# Nanobody design against a Pontibacter N-acetyltransferase

Target, an N-acetyltransferase from Pontibacter (numbered from the first residue shown): MEFLIRLATPQDMPWINAQYRTVQFQESELHHEIILLATNGGQPAGMGRLVKVSDEVLELGGMFVCEPYRGSGLARKLVKALLEKAGPKTIYCLPFAHLRAFYESCGFEPVADHASVPGKVLEKWTWCNQTYPDKTLLLTQQT

Starting nanobody (numbered straight along the chain, not by an antibody scheme): EVQLVESGGGLVQAGGSLRLSCVASGIISDWEPIAWYRQPPGNERDWVATIFDKMTEYADSVKGRFTVSRDNAKNTLYLQMNSLEPEDTATYYCWDYDNMIWGQGTLVTVSS

Predicted starting complex, target first:
């Protein structure tokens, strides 16, 4: 399998948000967000996003891999591509607890001091833990 | 406050070329996706092209004919339009996804 990773366009958004609805993720818009879409032979295979929290802070999330491509290493390729586009910003991610080892292997670590976390990130983290049955972690990476 | 001003529109014969400019009044970062849209007479605005950092994407109808580029020293986005067709007739707008602002538009008319 060979994946091509590209920037999502307005024409991709109906498909992207249809997938996010199936997993009960917040839908994306192309303002204040960058979405990378992976394709295999021209067909969508997965995506992930960077959401702008502030000029210096991003949230990495929205990780979705289509079932035929699960276990192929695509999620790691997408996280790597997203981290490259993030540049020198502080990055948070809010994964379910069972994904801790995966995100830590991508360079994320638990937040040491919750007082330093932007309010928007804490609000989303609280919302995730109120909304989803699985525990949501709060991880960070400085690049 | 960021403002966008398009220019370079005009009348051109089919098969011709035209370069549009979109100048930002404030500093815009490389992390900021900027797009070209167009509104044909009597129709909705249609997405044309997006640039983010070094990534570019194009609508199928313009792929291979149009090129978007960016000159950060001038805070300017360009749309090079080649092999123009009458169907390219529209008011062309730039759109800043981060600041959620449109420019005023520049009219392109392609005569047959």
């Amino acid at each position: 399998m060979e994946f091509l990773i590209r920037l999502a366009t307005p024409q991709d958004m109906p498909w992207i948000n249809a997938q996010y609805r199936t997993v009960q993720f917040q839908e994306s818009e192309l303002h204040h967000e960058i979405i990378l879409l992976a394709t295999n032979g021209g067909q969508p295979a997965g995506m992930g996003r960077l959401v702008k929290v502030s000029d210096e802070v991003l949230e990495l999330g929205g990780m979705f891999v289509c079932e035929p491509y699960r276990g192929s290493g695509l999620a790691r390729k997408l996280v790597k591509a997203l981290l490259e586009k993030a540049g020198p910003k502080t990055i948070y991610c809010l994964p379910f607890a069972h994904l801790r080892a995966f995100y830590e292997s991508c360079g994320f670590e638990p937040v040491a001091d919750h007082a330093s976390v932007p309010g928007k990130v804490l609000e989303k983290w609280t919302w995730c833990n109120q909304t989803y049955p699985d525990k949501t972690l709060l991880l960070t990476q400085q690049t | 406050e960021v403002q966008l001003v398009e220019s370079g529109g005009g009348l051109v014969q089919a098969g011709g070329s035209l370069r549009l400019s979109c100048v930002a009044s404030g500093i815009i970062s490389d992390w900021e996706p900027i797009a070209w849209y167009r509104q044909p007479p009597g129709n909705e605005r249609d997405w044309v092209a997006t640039i983010f950092d070094k990534m570019t994407e194009y609508a199928d109808s313009v792929k291979g004919r149009f090129t978007v580029s960016r000159d950060n020293a001038k805070n300017t986005l360009y749309l090079q339009m080649n092999s123009l067709e009458p169907e390219d007739t529209a008011t062309y707008y730039c759109w800043d996804y981060d600041n959620m602002i449109w420019g005023q538009g520049t009219l392109v008319t392609v005569s047959s």

The structures and rankings described here were all computed; no binding measurement supports them, so every statement about binding is a prediction.

## Candidate 1: Y97->K

The first candidate carried a single mutation, Y97->K in CDR3, and it ranked lower than the starting design, which therefore remained the template. In the template, Y97 packed against the target's L30. The lysine that replaced it lay against the target's H31 instead. A likely reason is that a flexible, positively charged chain is a poor substitute for an aromatic ring beside a greasy leucine.

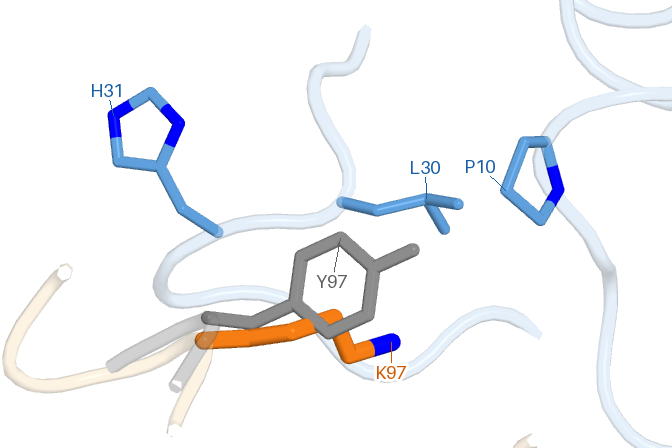
Y97->K near target residues P10, L30 and H31, with the old side chain in gray, the new one in orange and the target in blue. Each close-up shows one of several predicted models, with close polar atoms joined by dashes; a bond that most other predictions lack is treated as absent in the text.

## Candidate 2: T50->I / E57->I

Two CDR2 mutations were made together, T50->I and E57->I, and the candidate scored far below the template, which was kept. In the template, T50 only grazed the target's L7, while E57 lay along R6, L7 and T9. The model did not settle on a trustworthy pose for the double mutant, so its new contacts cannot be read. Losing a negative charge close to the target's positively charged R6 may have hurt, but the pair does not show which mutation was responsible.

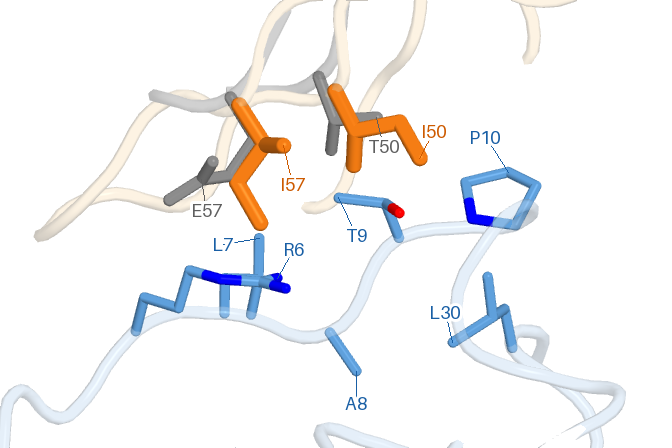
T50->I and E57->I, laid onto the earlier design's pose, near target residues R6, L7, A8, T9, P10 and L30.

## Candidate 3: A59->V / D98->G

This candidate combined A59->V in CDR2 with D98->G in CDR3. It ranked higher than the starting design and became the new template. Position 59 made only marginal contact with the target's Q11 before and after. The larger change was at position 98: the aspartate had formed a salt bridge with the target's K52 and a backbone hydrogen bond to H32, whereas the glycine merely brushed H31 and H32. Elsewhere, the binder's E32 in CDR1 took up a salt bridge with K52, and Y97 gained a backbone hydrogen bond to H31. Perhaps losing D98 cost little because E32 could supply the negative charge K52 favors, though the two mutations were never separated.

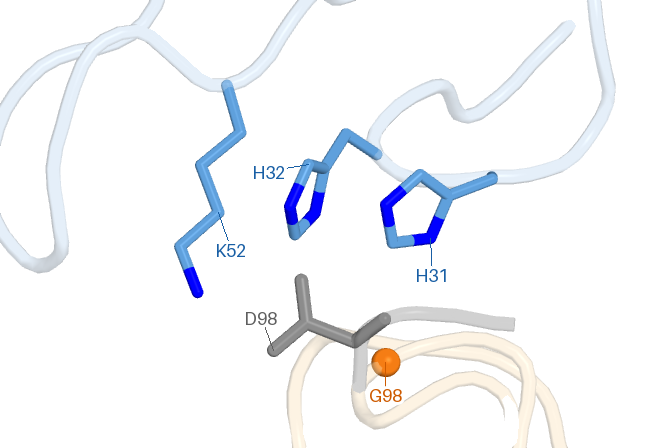
D98->G near target residues H31, H32 and K52.

## Candidate 4: F52->E / M55->I

With F52->E and M55->I, both in CDR2, predicted binding became much weaker, and the template stood. F52 had packed on the target's L7, I34 and K85, and M55 on R6, L7, L36 and K85. No reliable pose emerged for the mutant. Placing a charged glutamate where a phenylalanine had met L7 and I34 is a plausible cause, since burying charge against greasy side chains is costly. The isoleucine may have contributed too.

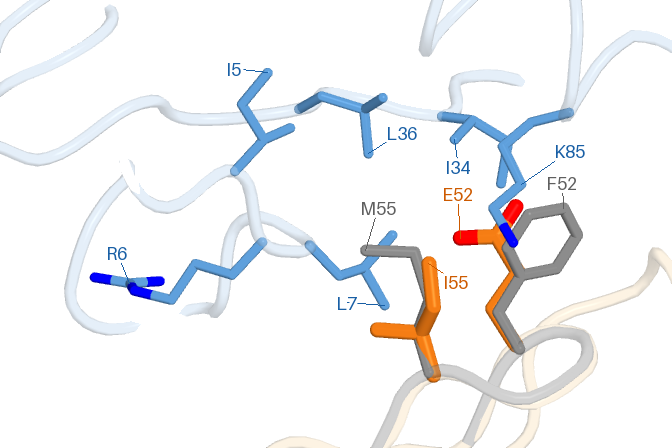
F52->E and M55->I, laid onto the earlier design's pose, near target residues I5, R6, L7, I34, L36 and K85.

## Candidate 5: D53->G / M55->R

D53->G and M55->R, again in CDR2, gave a candidate that ranked far lower than the template, so neither was carried forward. The template's D53 formed a salt bridge with the target's K85, and M55 packed on that same lysine as well as on R6, L7 and L36. The model offered no dependable pose to replace these contacts. The charges suggest an explanation: one mutation removed K85's negative partner, and the other brought a positive charge towards a patch that already held K85 and R6.

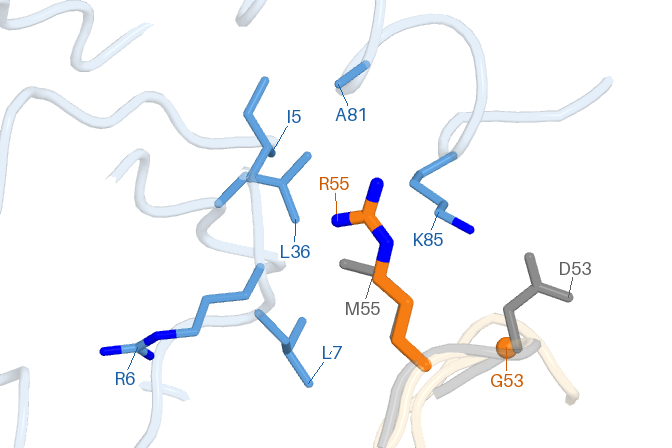
D53->G and M55->R, laid onto the earlier design's pose, near target residues I5, R6, L7, L36, A81 and K85.

## Candidate 6: M55->F / Y97->N

Here M55->F in CDR2 was paired with Y97->N in CDR3. The modelled interaction became far weaker, and the template was unchanged. M55 had packed on the target's R6, L7, L36 and K85; Y97 had packed on L30 and made its backbone hydrogen bond to H31. Again the predicted pose was too uncertain to interpret. Asparagine is small and polar, so it probably could not replace the tyrosine's ring against L30, but the bulkier, stiffer phenylalanine may share the blame.

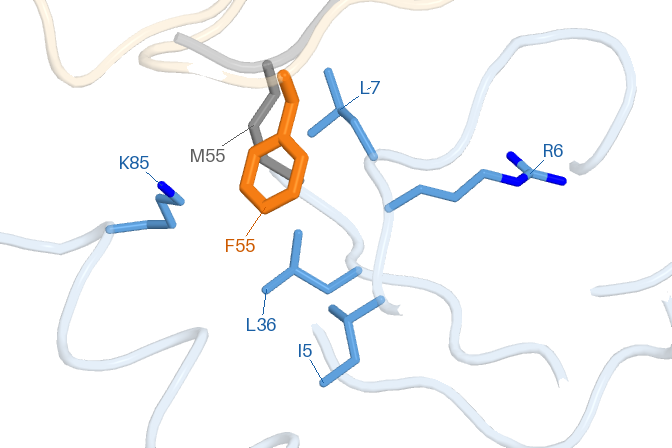
M55->F near target residues I5, R6, L7, L36 and K85.

## Candidate 7: W31->M / Y97->I

W31->M in CDR1 and Y97->I in CDR3 together scored far below the template, which was retained. W31 had been the most connected residue in the interface, packing on the target's I34, L50, K52, L58 and K89, with a side-chain hydrogen bond to the backbone of K85. M31 reached only K85 and G87. I97 left L30 for H32 and E33, while the binder's W47 and M100 lost their contacts with Q11 and H31. New contacts from D53, M55 and W95 did not make up the difference. Both mutations removed an aromatic ring, which may explain much of the drop.

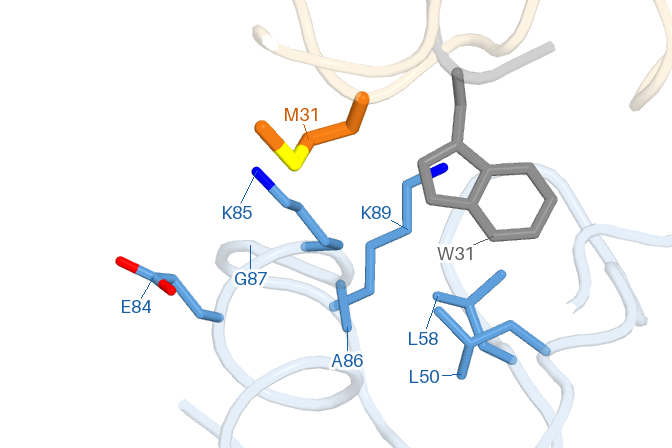
W31->M near target residues L50, L58, E84, K85, A86, G87 and K89.

## Candidate 8: W31->F

Tested alone, W31->F ranked lower than the template, and the tryptophan stayed. The phenylalanine kept packing on the target's L58 but lost I34, L50, K52 and K89, along with the hydrogen bond to the backbone of K85. An aromatic ring at this position was evidently not enough in the model. Phenylalanine is smaller and has no polar group on its ring, so it could neither cover the same area nor form that hydrogen bond.

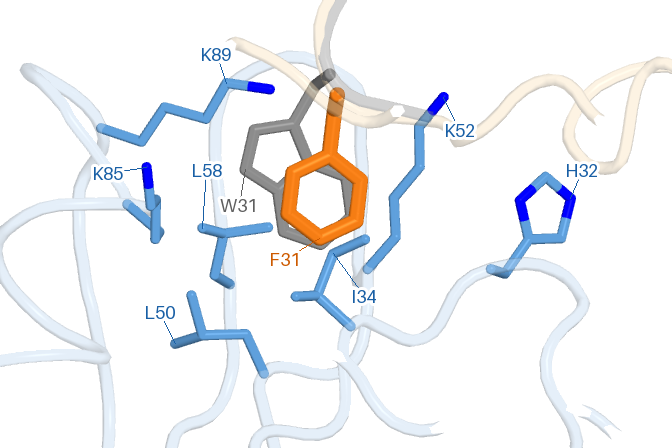
W31->F near target residues H32, I34, L50, K52, L58, K85 and K89.

## Candidate 9: E57->D / M100->R

The mutations E57->D in CDR2 and M100->R in CDR3 led to much weaker predicted binding, and the template was kept. E57 had packed on the target's R6, L7 and T9, and M100 on H31. The new pose was not reliable enough to compare. Aspartate keeps the negative charge but is shorter, so it may not have reached along the same three residues. The arginine's share cannot be separated here.

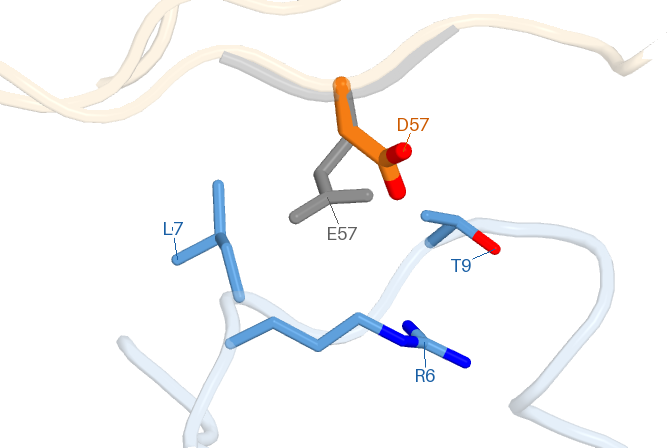
E57->D, laid onto the earlier design's pose, near target residues R6, L7 and T9.

## Candidate 10: S29->Y / E57->Q

S29->Y in CDR1 was combined with E57->Q in CDR2, and the result ranked far below the template, which did not change. S29 had no steady contact with the target, whereas E57 lay against R6, L7 and T9. The model gave no firm pose for the pair. Glutamine matches glutamate closely in size but has no charge, so the loss of attraction to R6 is one possible reason; a bulky tyrosine at position 29 is another suspect.

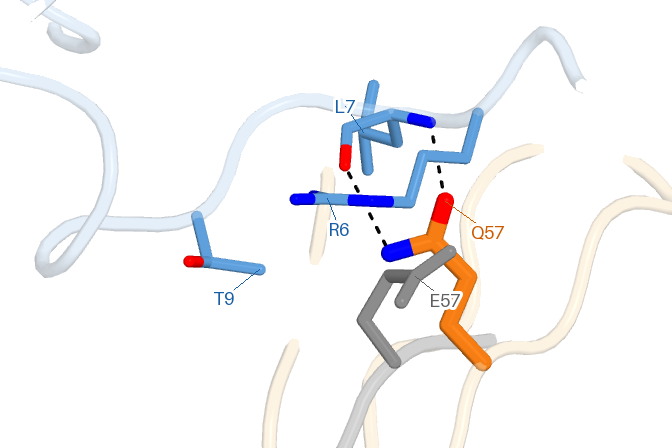
E57->Q near target residues R6, L7 and T9.

## Candidate 11: E32->D / E57->F

E32->D in CDR1 and E57->F in CDR2 made a candidate that scored below the template and was not carried forward. The whole binding pose shifted. F57 left R6 and T9 and packed on the target's L7, I34, L36 and K85. D32 hydrogen-bonded to H31 and to the backbone of H32, but gave up the salt bridge with K52, which the binder's D30 took over while also coming close to the target's like-charged D55. W31 lost I34, L50 and L58. The phenylalanine found greasy neighbors, yet the shift seems to have cost W31 more than it gained.

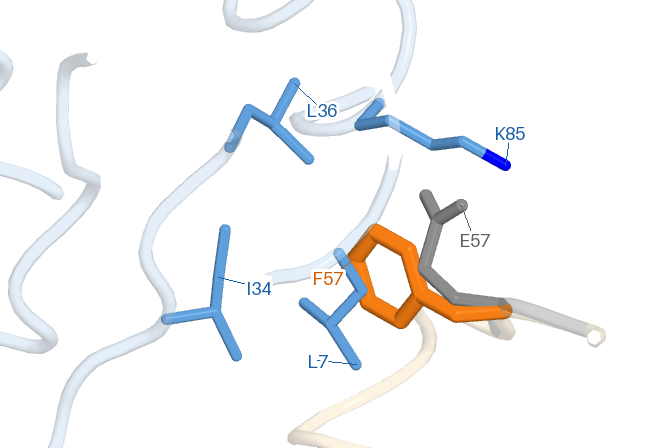
E57->F near target residues L7, I34, L36 and K85, with the old binder laid onto the new pose.

## Candidate 12: Y97->L / M100->I

Both mutations in this candidate, Y97->L and M100->I, fell in CDR3. It ranked far lower, leaving the template in place. L97 kept the backbone hydrogen bond to the target's H31 but no longer packed on L30, and I100 only skimmed H31, where M100 had packed. The backbone bond alone evidently did not preserve the predicted binding. Loss of side-chain contact at both positions is the simplest reading.

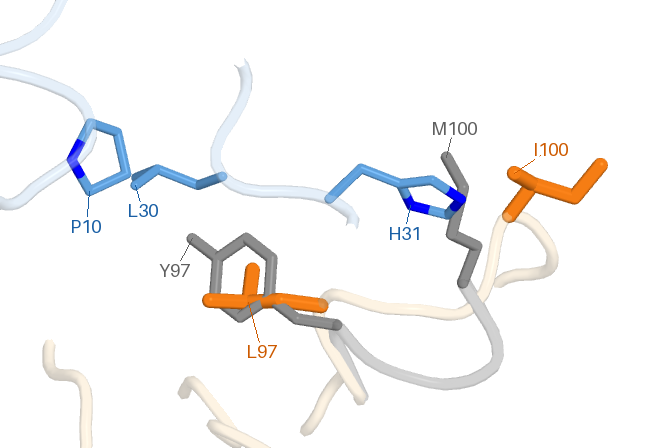
Y97->L and M100->I near target residues P10, L30 and H31.

## Candidate 13: M100->E

M100->E, a single CDR3 mutation, ranked higher than the template and replaced it. M100 had only packed on the target's H31. E100 kept that packing and added hydrogen bonds to both H31 and H32. Y97 also changed, now packing on H31 but losing its backbone hydrogen bond there. The gain fits simple polarity: a carboxylate can hydrogen-bond with histidines, which methionine cannot readily do.

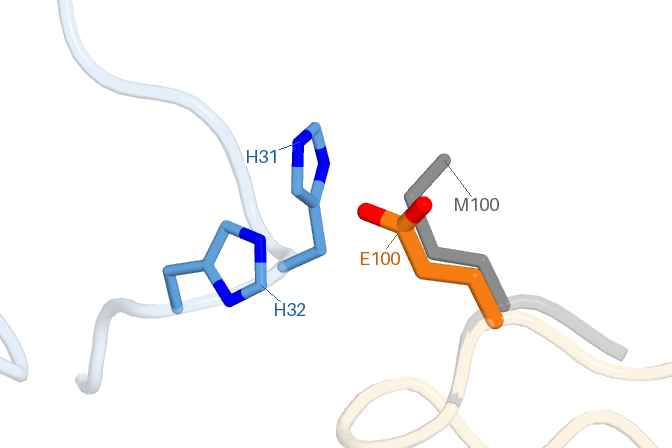
M100->E near target residues H31 and H32.

## Candidate 14: W31->F / Y97->H

W31->F returned, this time beside Y97->H, and the modelled interaction became far weaker than the new template's. F31 moved to the target's G87 and P88, abandoning every contact W31 had made. H97 gathered several contacts of its own, packing on H31, H32 and E33 and hydrogen-bonding to E33 and to the backbone of H31, but it lost L30. E100 also lost its contacts with H31. New contacts did not compensate, probably because the large tryptophan surface was gone. The template was kept.

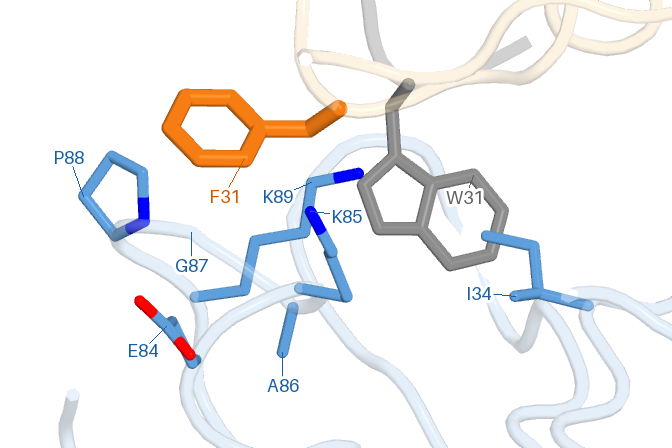
W31->F near target residues I34, E84, K85, A86, G87, P88 and K89.

## Candidate 15: F52->I / E57->T

F52->I and E57->T, both in CDR2, scored far below the template and were dropped. F52 had packed on the target's L7, I34 and K85, and E57 on R6, L7 and T9. No trustworthy pose was predicted. Isoleucine is still greasy but lacks an aromatic ring, and threonine is shorter and uncharged, so either change could have weakened the fit.

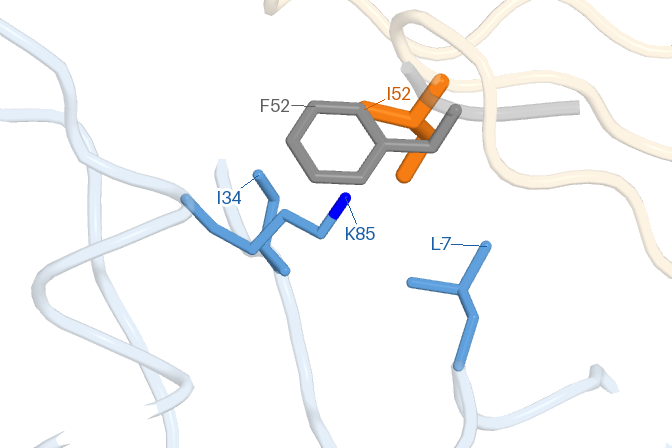
F52->I near target residues L7, I34 and K85.

## Candidate 16: P33->N

The CDR1 mutation P33->N ranked lower than the template, so the proline remained. P33 had packed on the target's I34. N33 lost that contact and instead hydrogen-bonded to the backbone of E33, while Y97 and G98 formed backbone hydrogen bonds to H31. Despite these additional polar contacts, predicted binding was weaker, perhaps because polar asparagine is a poor neighbor for I34.

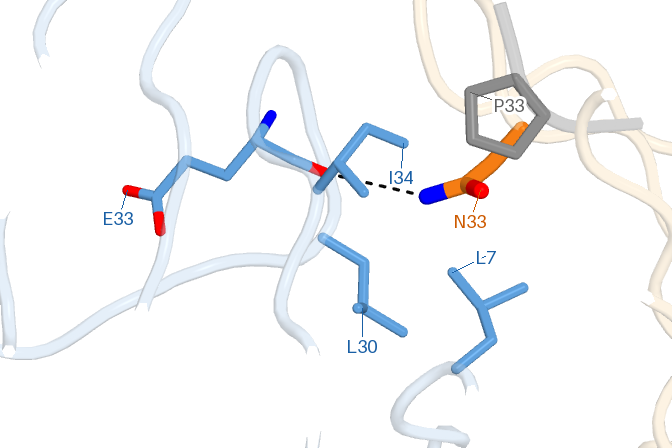
P33->N near target residues L7, L30, E33 and I34.

## Candidate 17: T50->I / E100->R

T50->I in CDR2 and E100->R in CDR3 together ranked above the template and became the new one. I50 packed on the target's L7, as T50 had. R100 gave up the glutamate's hydrogen bonds to H31 and H32 but still packed on H31 and formed a salt bridge with E29. Y97 regained its backbone hydrogen bond to H31, though W31 lost its hydrogen bond to the backbone of K85. The opposite charges of R100 and E29 offer a reasonable explanation, but T50->I may also have helped.

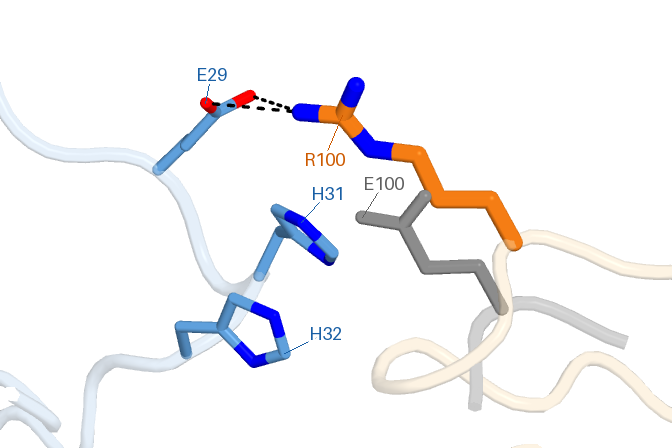
E100->R near target residues E29, H31 and H32.

## The final design

The last template was the overall best. It ranked far higher than the starting design, with a confidently predicted interface, and differed from it by T50->I, A59->V, D98->G and M100->R.

EVQLVESGGGLVQAGGSLRLSCVASGIISDWEPIAWYRQPPGNERDWVAIIFDKMTEYVDSVKGRFTVSRDNAKNTLYLQMNSLEPEDTATYYCWDYGNRIWGQGTLVTVSS

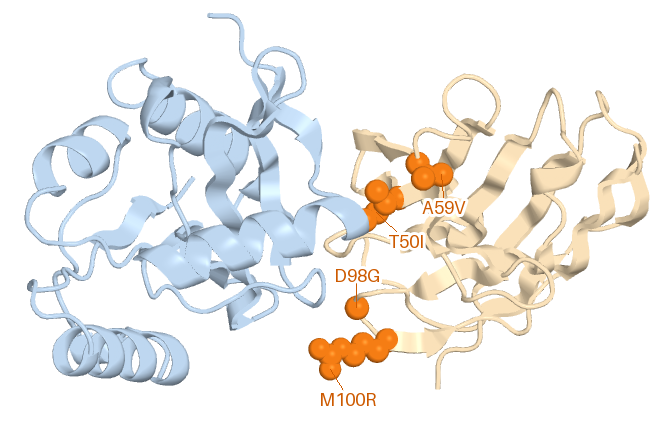
The whole final complex, with the target in pale blue, the binder in pale orange and the side chains that differ from the start as orange spheres.

## What this target wants from a binder

The predictions favor a large aromatic anchor at position 31. Tryptophan spans the target's I34, L50, K52, L58 and K89; phenylalanine ranked lower even alone, and methionine failed in a pair. Position 97 favors tyrosine, which packs on L30. Lysine ranked lower alone, and asparagine, isoleucine, leucine and histidine all did far worse in pairs. At position 33, proline beside I34 was preferred to asparagine.

In CDR2, the predictions favor keeping F52 and M55 against the greasy patch around L7, D53 opposite K85, and E57 beside R6, L7 and T9. Five replacements at position 57 lost, including one that kept the charge and one that kept the size, which hints that both matter. These positions were only ever changed in pairs, however, so the evidence is suggestive. Isoleucine at position 50 appeared in one losing pair and one winning pair, and looks acceptable against L7.

Position 100 is more adaptable. Glutamate improved on methionine by itself, and arginine then succeeded alongside T50->I, with E29 as its partner. Arginine's earlier failure came with E57->D, so it does not count clearly against arginine. Glycine at position 98 was also tolerated, in company with A59->V.

Overall, the predictions advise against shrinking the aromatic residues, placing charge against the greasy patch, or removing the acidic partners of K85 and R6. They also suggest that extra hydrogen bonds rarely repay the loss of well-packed side chains.